The starting design was an 82-residue minibinder that laid its fourth strand alongside a strand of the target, a Nudix hydrolase domain-containing protein from the Parcubacteria group, with its helix resting on the neighbouring surface. All structures and outcomes described here were computed, and none was measured.

Target sequence: MRDKDNMGEELQKITRVGFLIYDPHEELVLIHKRDDKEGIASRGKWDYFGGDLKSVDLSDPEYALSRELYEELGISVNKDCIKILPSIDRHKNERMYYILFPKYRTPDFRLGEGSGFIWFSFDQALSLDTDTGLKEYLRKLKDIVKP

Starting binder: MERIIEIIVERGGDEVEIKLIVTPDPFSEDGDEIVIFSLRLNGKPVPTDGMFRVADEEEFDEVVEEIKDVARMVLREAAERR

In silico complex, binder last:
């Protein structure tokens, strides 16, 4: 008898959530300057927002998303503004979202220490020097919102 | 104390001017909040916008360099559209 039975992707545990913020009126996407102290050179280290699930999330990606939004940006958003992005192969254990949020509400943000962001057009964001999966997610988002 | 910093980056006859508002971070001993107040390409507004929270002078200098890289990106796009 096997000690455990792993059934591939049907049993794949989500360990992270990630998100992009998109203003559909301005057609701008919010890109995070990482506050990852493990990364020494933050220049050229633009990324999407996100983090690992914590025990307090009770294995619930949507609860983790709400917690990460509050931790990273100090905001809560209406459920109707939360949309799912398809996963990418390199991040199979990540649940990815995009959030509809107008740029004019940027003053509502409360950033964590050492954190930052810039609103970019898709063309600008896709030209960033990064290899974190950000561009793969940006292409998916662009196909959805600018078909 | 709130202060304004101006950054000018030029490339091939084009110019990007960025004005930053820098405000002391009330939750940090030595930190600042940096807001991109305006970004102009050859005098015309560009909708690029941003905010940063820095803990010290090293992070401040790093953010300034990243903002200059954004200006260079804007200048490259302007050159490509010609």

Binder residues D49, M51 and R53 paired their backbones with target W119, F117 and G114/S115, respectively, while binder F52 lay among target K33, W46, G116 and I118. The binder's helix ran from target S42 and R43 to F120 and Q124. Each candidate was made from the running best, initially this design, and compared with it.

The first candidate was R53H. Besides pairing through its backbone, the arginine lay along target L111, G112 and E113 and hydrogen-bonded to the L111 backbone. The predicted effect was negative. Histidine kept the strand pairing and touched L111, but lost the hydrogen bond and the rest of the loop, probably for lack of reach.

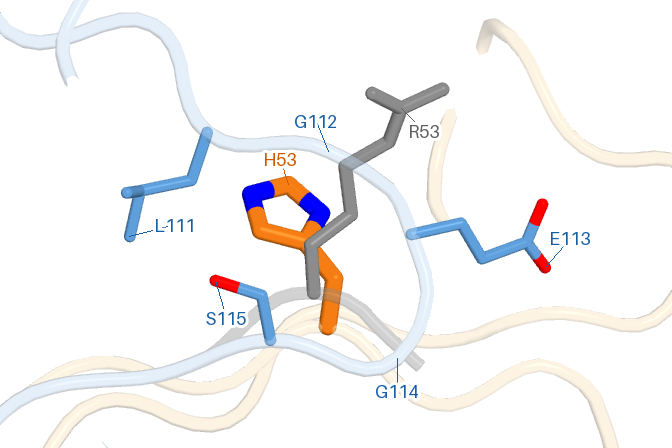
R53H beside target L111 to S115, with the old side chain in gray, the new one in orange and target residues in blue. The close-ups each come from a single predicted structure, whose polar contacts are dashed; the text goes by what most predictions agree on, which may be fewer bonds.

M73Q changed a helix methionine that rested against target F120 and Q124. It was predicted to be neutral. Glutamine touched target S127 instead, suggesting that a flexible polar side chain of similar size could serve here, and methionine stayed.

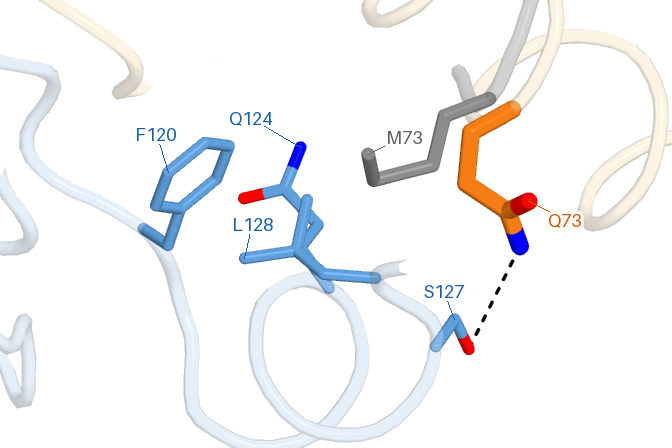
M73Q with target F120, Q124, S127 and L128.

G50W put a large side chain in the pairing strand, where glycine had only grazed target F117 and I118. Computed binding fell sharply, and the binder could no longer be placed reliably. There was probably no room for an indole where the two strands met.

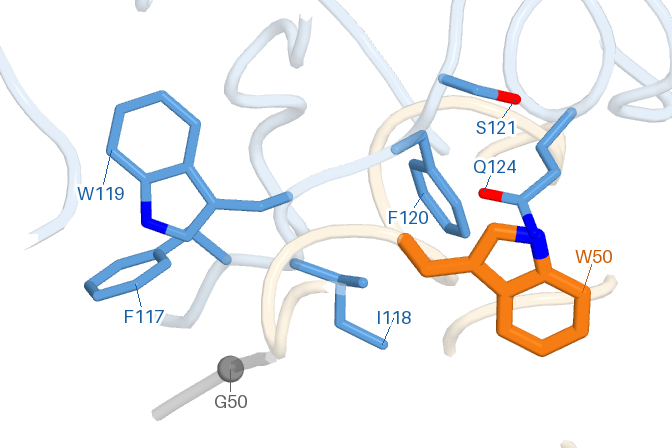
G50W laid onto the earlier design's pose, near target F117 to S121 and Q124.

F52Y added a hydroxyl to the ring lying among target K33, W46, G116 and I118. Computed binding was essentially unchanged. Tyrosine held on to G116 and I118 but left K33 and W46, while binder E66 and V70 picked up W46. The site seemed to accommodate either ring, and phenylalanine was retained.

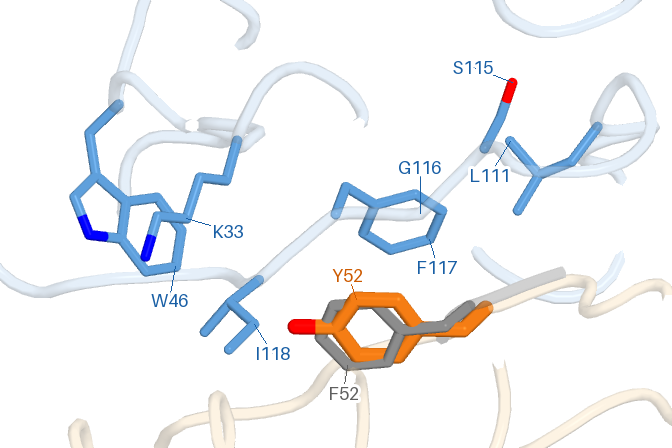
F52Y among target K33, W46, L111 and S115 to I118.

E59W replaced a helix glutamate that just brushed target G114. This was expected to reduce affinity greatly. The tryptophan found no lasting partner and the binder shifted, losing the contacts of its I36 with target I118, T48 with Q124, and F52 with K33. The damage apparently spread through the pose, though the contacts do not show why it moved.

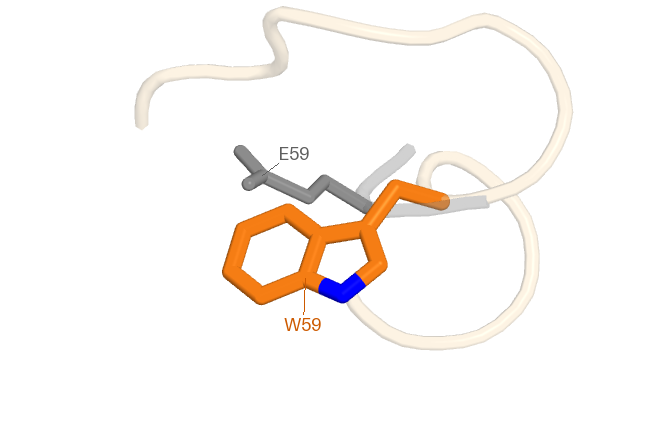
E59W, with the old binder laid onto the new pose and no target residue close enough to be drawn.

F52K exchanged the ring contacting target K33, W46, G116 and I118 for a flexible, positively charged chain. The predicted effect was strongly negative, with no dependable binding arrangement. Lysine presumably could not replace the ring's broad nonpolar face, and its charge would be costly to bury.

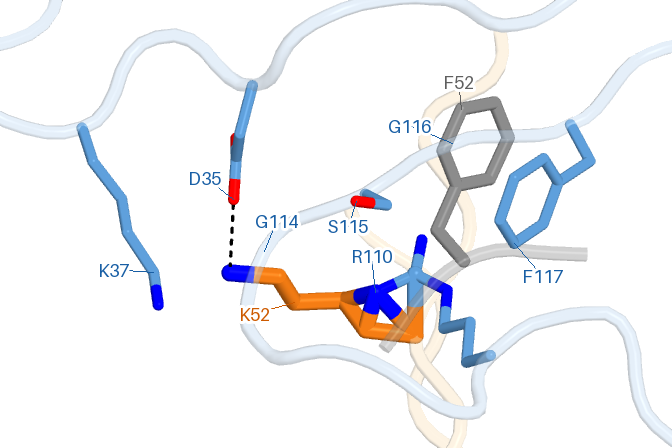
F52K with target D35, K37, R110 and G114 to F117.

E65K reversed the charge of a helix residue that formed a salt bridge with target R43. Computed binding hardly moved. Lysine made no persistent contact, so the bridge had probably been worth little, as is common for ion pairs exposed to water. The running best kept its glutamate.

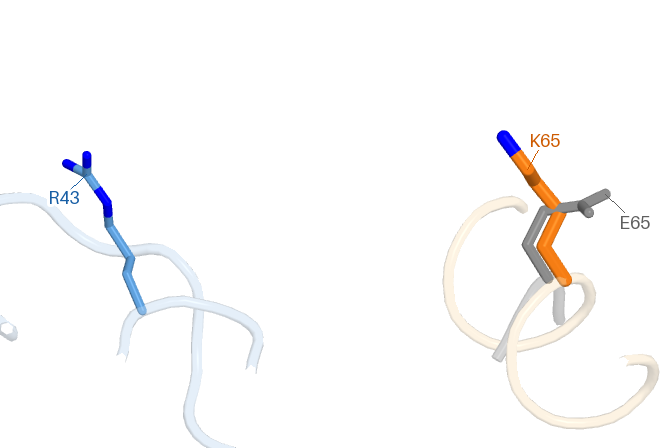
E65K near target R43.

M73Y placed an aromatic ring where methionine met target F120 and Q124. It was predicted to be deleterious. Tyrosine touched target L128 instead, and binder E77 ended up near the similarly charged target D123. Glutamine had also given up the original contacts without penalty, so the ring's bulk or this new repulsion was the likelier cause.

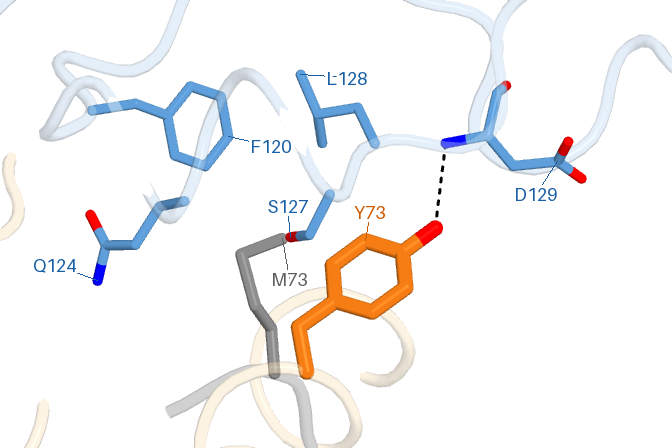
M73Y with target F120, Q124, S127, L128 and D129.

Next came P47S+E65K+M73Q. The proline's backbone had hydrogen-bonded to target K103, the glutamate had paired with R43, and the methionine had touched F120 and Q124. Computed binding dropped steeply, leaving the binder's position uncertain. Since E65K and M73Q were each neutral alone, suspicion fell on P47S, which may have loosened the loop leading into the pairing strand. It was never tried alone, however, and the combination could have been responsible.

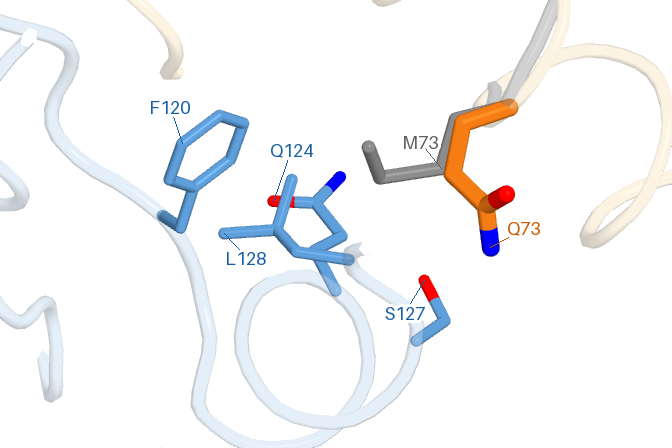
M73Q in this variant, laid onto the earlier design's pose, with target F120, Q124, S127 and L128.

E62K reversed another helix charge, at a glutamate hydrogen-bonded to the backbone of target S42. The substitution was predicted to be neutral and was not carried forward. Lysine settled on no partner, and binder F52 lost touch with target K33. Neither lost contact appeared essential.

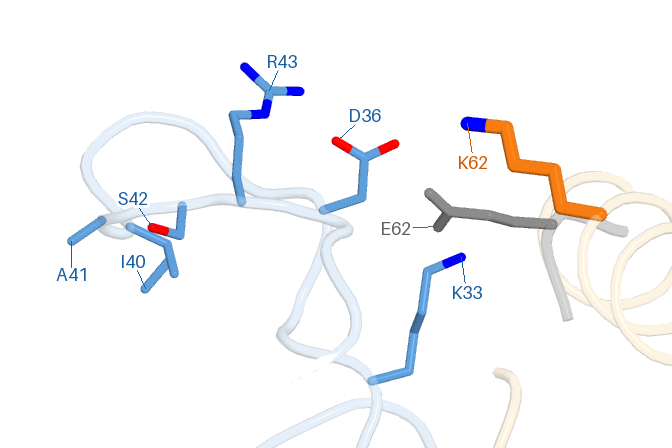
E62K with target K33, D36 and I40 to R43.

F52E put an acid in place of the ring that met target K33, W46, G116 and I118. A large reduction in affinity was expected, and no convincing complex emerged. With both charges faring badly, the site seemed to need nonpolar surface more than a charged partner for K33.

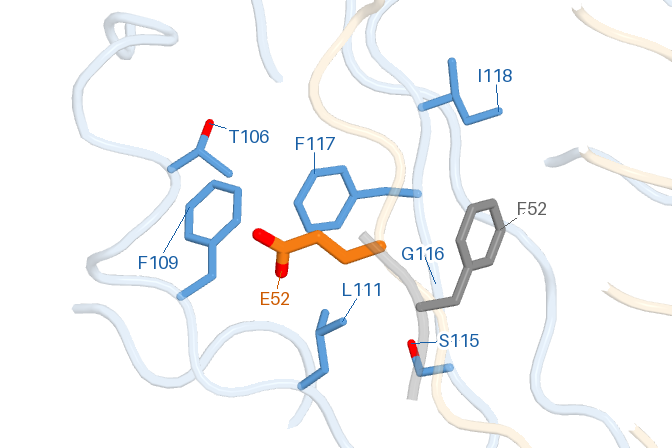
F52E laid onto the earlier design's pose, with target T106, F109, L111 and S115 to I118.

F52Q offered the same four target residues an uncharged amide in place of the ring. Computed binding went far down, again without a well-defined pose. Charge alone therefore could not explain the earlier losses. Of the replacements tried here, only tyrosine was tolerated, pointing to a need for a large, flat, mostly nonpolar side chain.

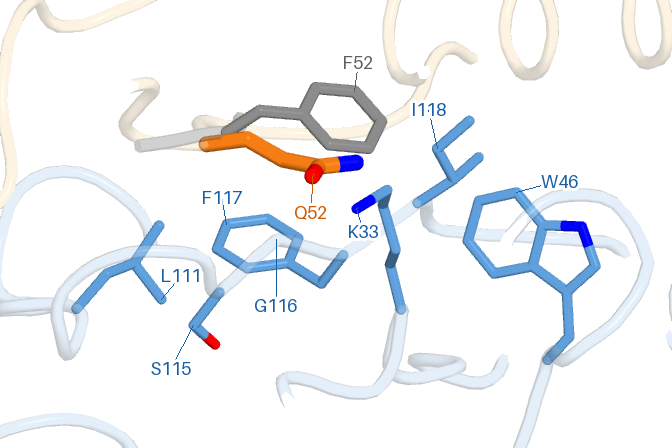
F52Q laid onto the earlier design's pose, with target K33, W46, L111 and S115 to I118.

M51F+R53N+E66Y altered strand and helix together. Binder M51 had touched target L111 and F117, R53 had followed the L111 to E113 loop, and E66 had lain against K33 and R43, hydrogen-bonding to the latter's backbone. The combination was predicted to be strongly deleterious. F51 kept F117 but lost L111, and N53 retained only its backbone pairing with S115. Y66 met target K33, K45 and W46, and binder D49 came to lean against target K103. Losing the grip around L111 echoed R53H and may have mattered, but no substitution could be singled out.

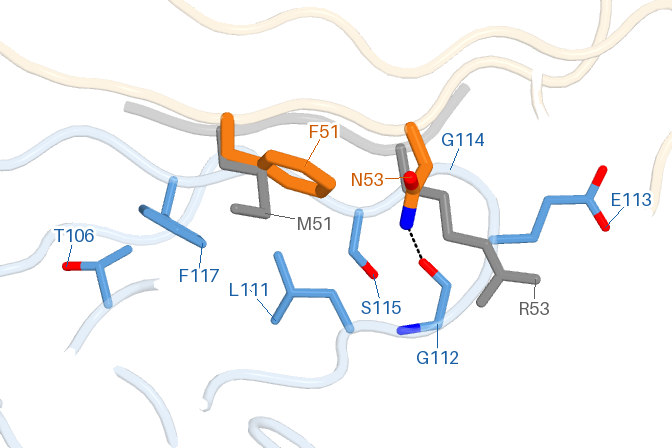
R53N and M51F with target T106, L111 to S115 and F117.

V70T swapped a methyl for a hydroxyl on a helix residue touching target F120. The predicted effect was positive, and this became the running best. Threonine sat against target I118, which binder I36 no longer touched, and binder E66 gained a hydrogen bond to target W46. Threonine is close to valine in shape, so the benefit may have come from a subtle reseating of the helix; the new hydroxyl had no evident partner.

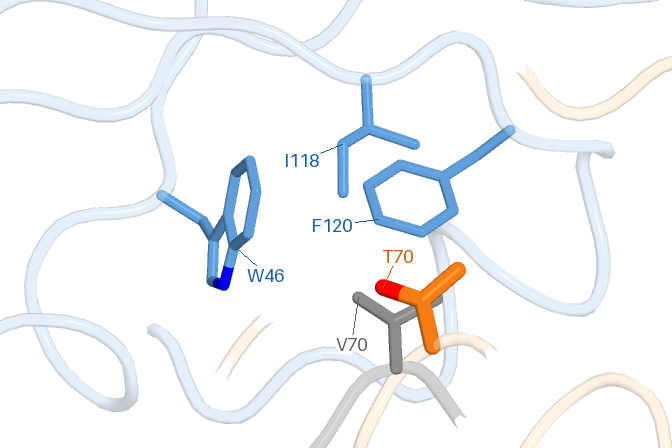
V70T with target W46, I118 and F120.

E66T, made on that background, shortened the glutamate that now lay against target W46 and hydrogen-bonded to it. Computed binding went up, and the substitution joined V70T in the running best. Threonine still touched W46, without the hydrogen bond. Binder P47 lost a contact with target L28, and binder D49 lost its salt bridge to target K103. These losses do not explain the improvement, although a small neutral side chain may be easier to bury beside a tryptophan than a carboxylate.

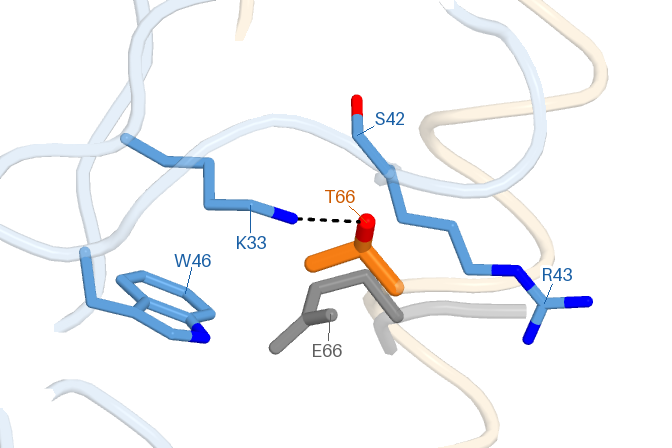
E66T with target K33, S42, R43 and W46.

E10R+I36T+E62R was then made on the design carrying both threonines. Binder E10 had no regular target contact, I36 had touched target I118, at least in the starting design, and E62 now sat near the like charge of target D35. The set was expected to enhance affinity, and all three were kept. R62 formed a salt bridge with D35 and lay against target D36, while R10 and T36 made no lasting contact. Binder F27 gained target R110, F37 gained I118, and T48 gained F120. In exchange, binder P47 and R53 lost their backbone hydrogen bonds to target K103 and G114, and binder A55 left target E113.

Turning repulsion into attraction at D35 is a plausible reason, but E62R was not tested alone. E62K had been neutral on the starting design, so a positive charge was not sufficient there; arginine's geometry, the altered helix or the accompanying substitutions could account for the difference.

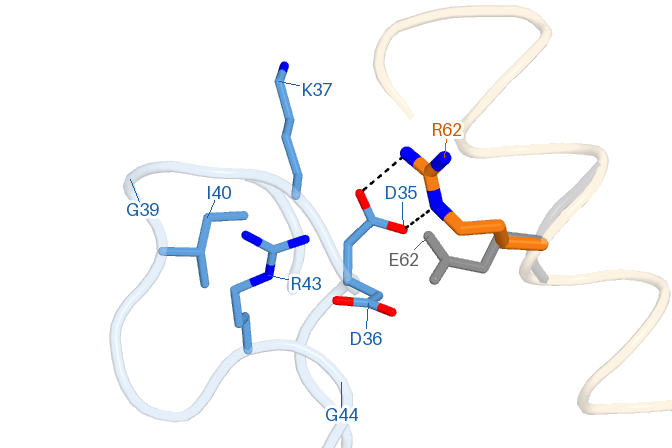
E62R with target D35, D36, K37, G39, I40, R43 and G44.

The best design overall was thus E10R+I36T+E62R+E66T+V70T. Its predicted binding was far better than that of the start, and its interface was modelled with confidence.

Final binder: MERIIEIIVRRGGDEVEIKLIVTPDPFSEDGDEIVTFSLRLNGKPVPTDGMFRVADEEEFDRVVETIKDTARMVLREAAERR

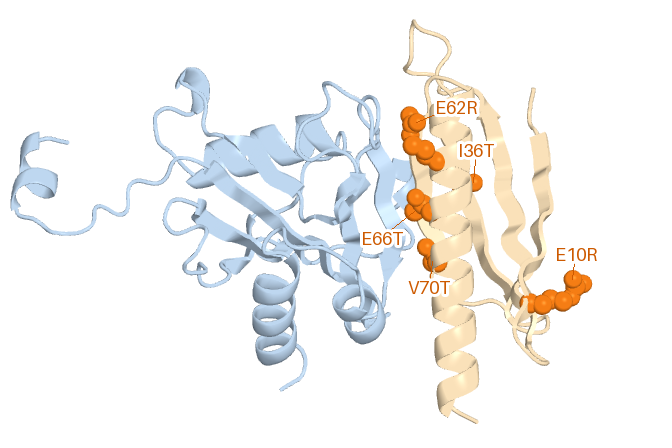
The final complex, with the target in pale blue, the binder in pale orange and side chains that differ from the start as orange spheres.

For this target, the predictions favored a binder strand paired with target S115, F117 and W119. Along it, they favored glycine over bulk at binder position 50, phenylalanine or tyrosine at 52 against target G116 and I118, and a long arginine at 53 to reach the L111 to E113 loop. Binder M51 against target T106, L111 and F117, and D49 bridging to target K103 in the final model, completed this surface, though neither was varied alone.

On the binder's helix, the predictions favored compact threonines at 66, against target K33 and W46, and at 70, against I118. A flexible methionine or glutamine suited 73 near target Q124, the charge at 65 mattered little, and arginine at 62 facing target D35 was favored as part of a set. They argued against tryptophan at 50 or 59, charged or amide side chains at 52, a shorter residue at 53, tyrosine at 73 and, more tentatively, replacing the proline at 47.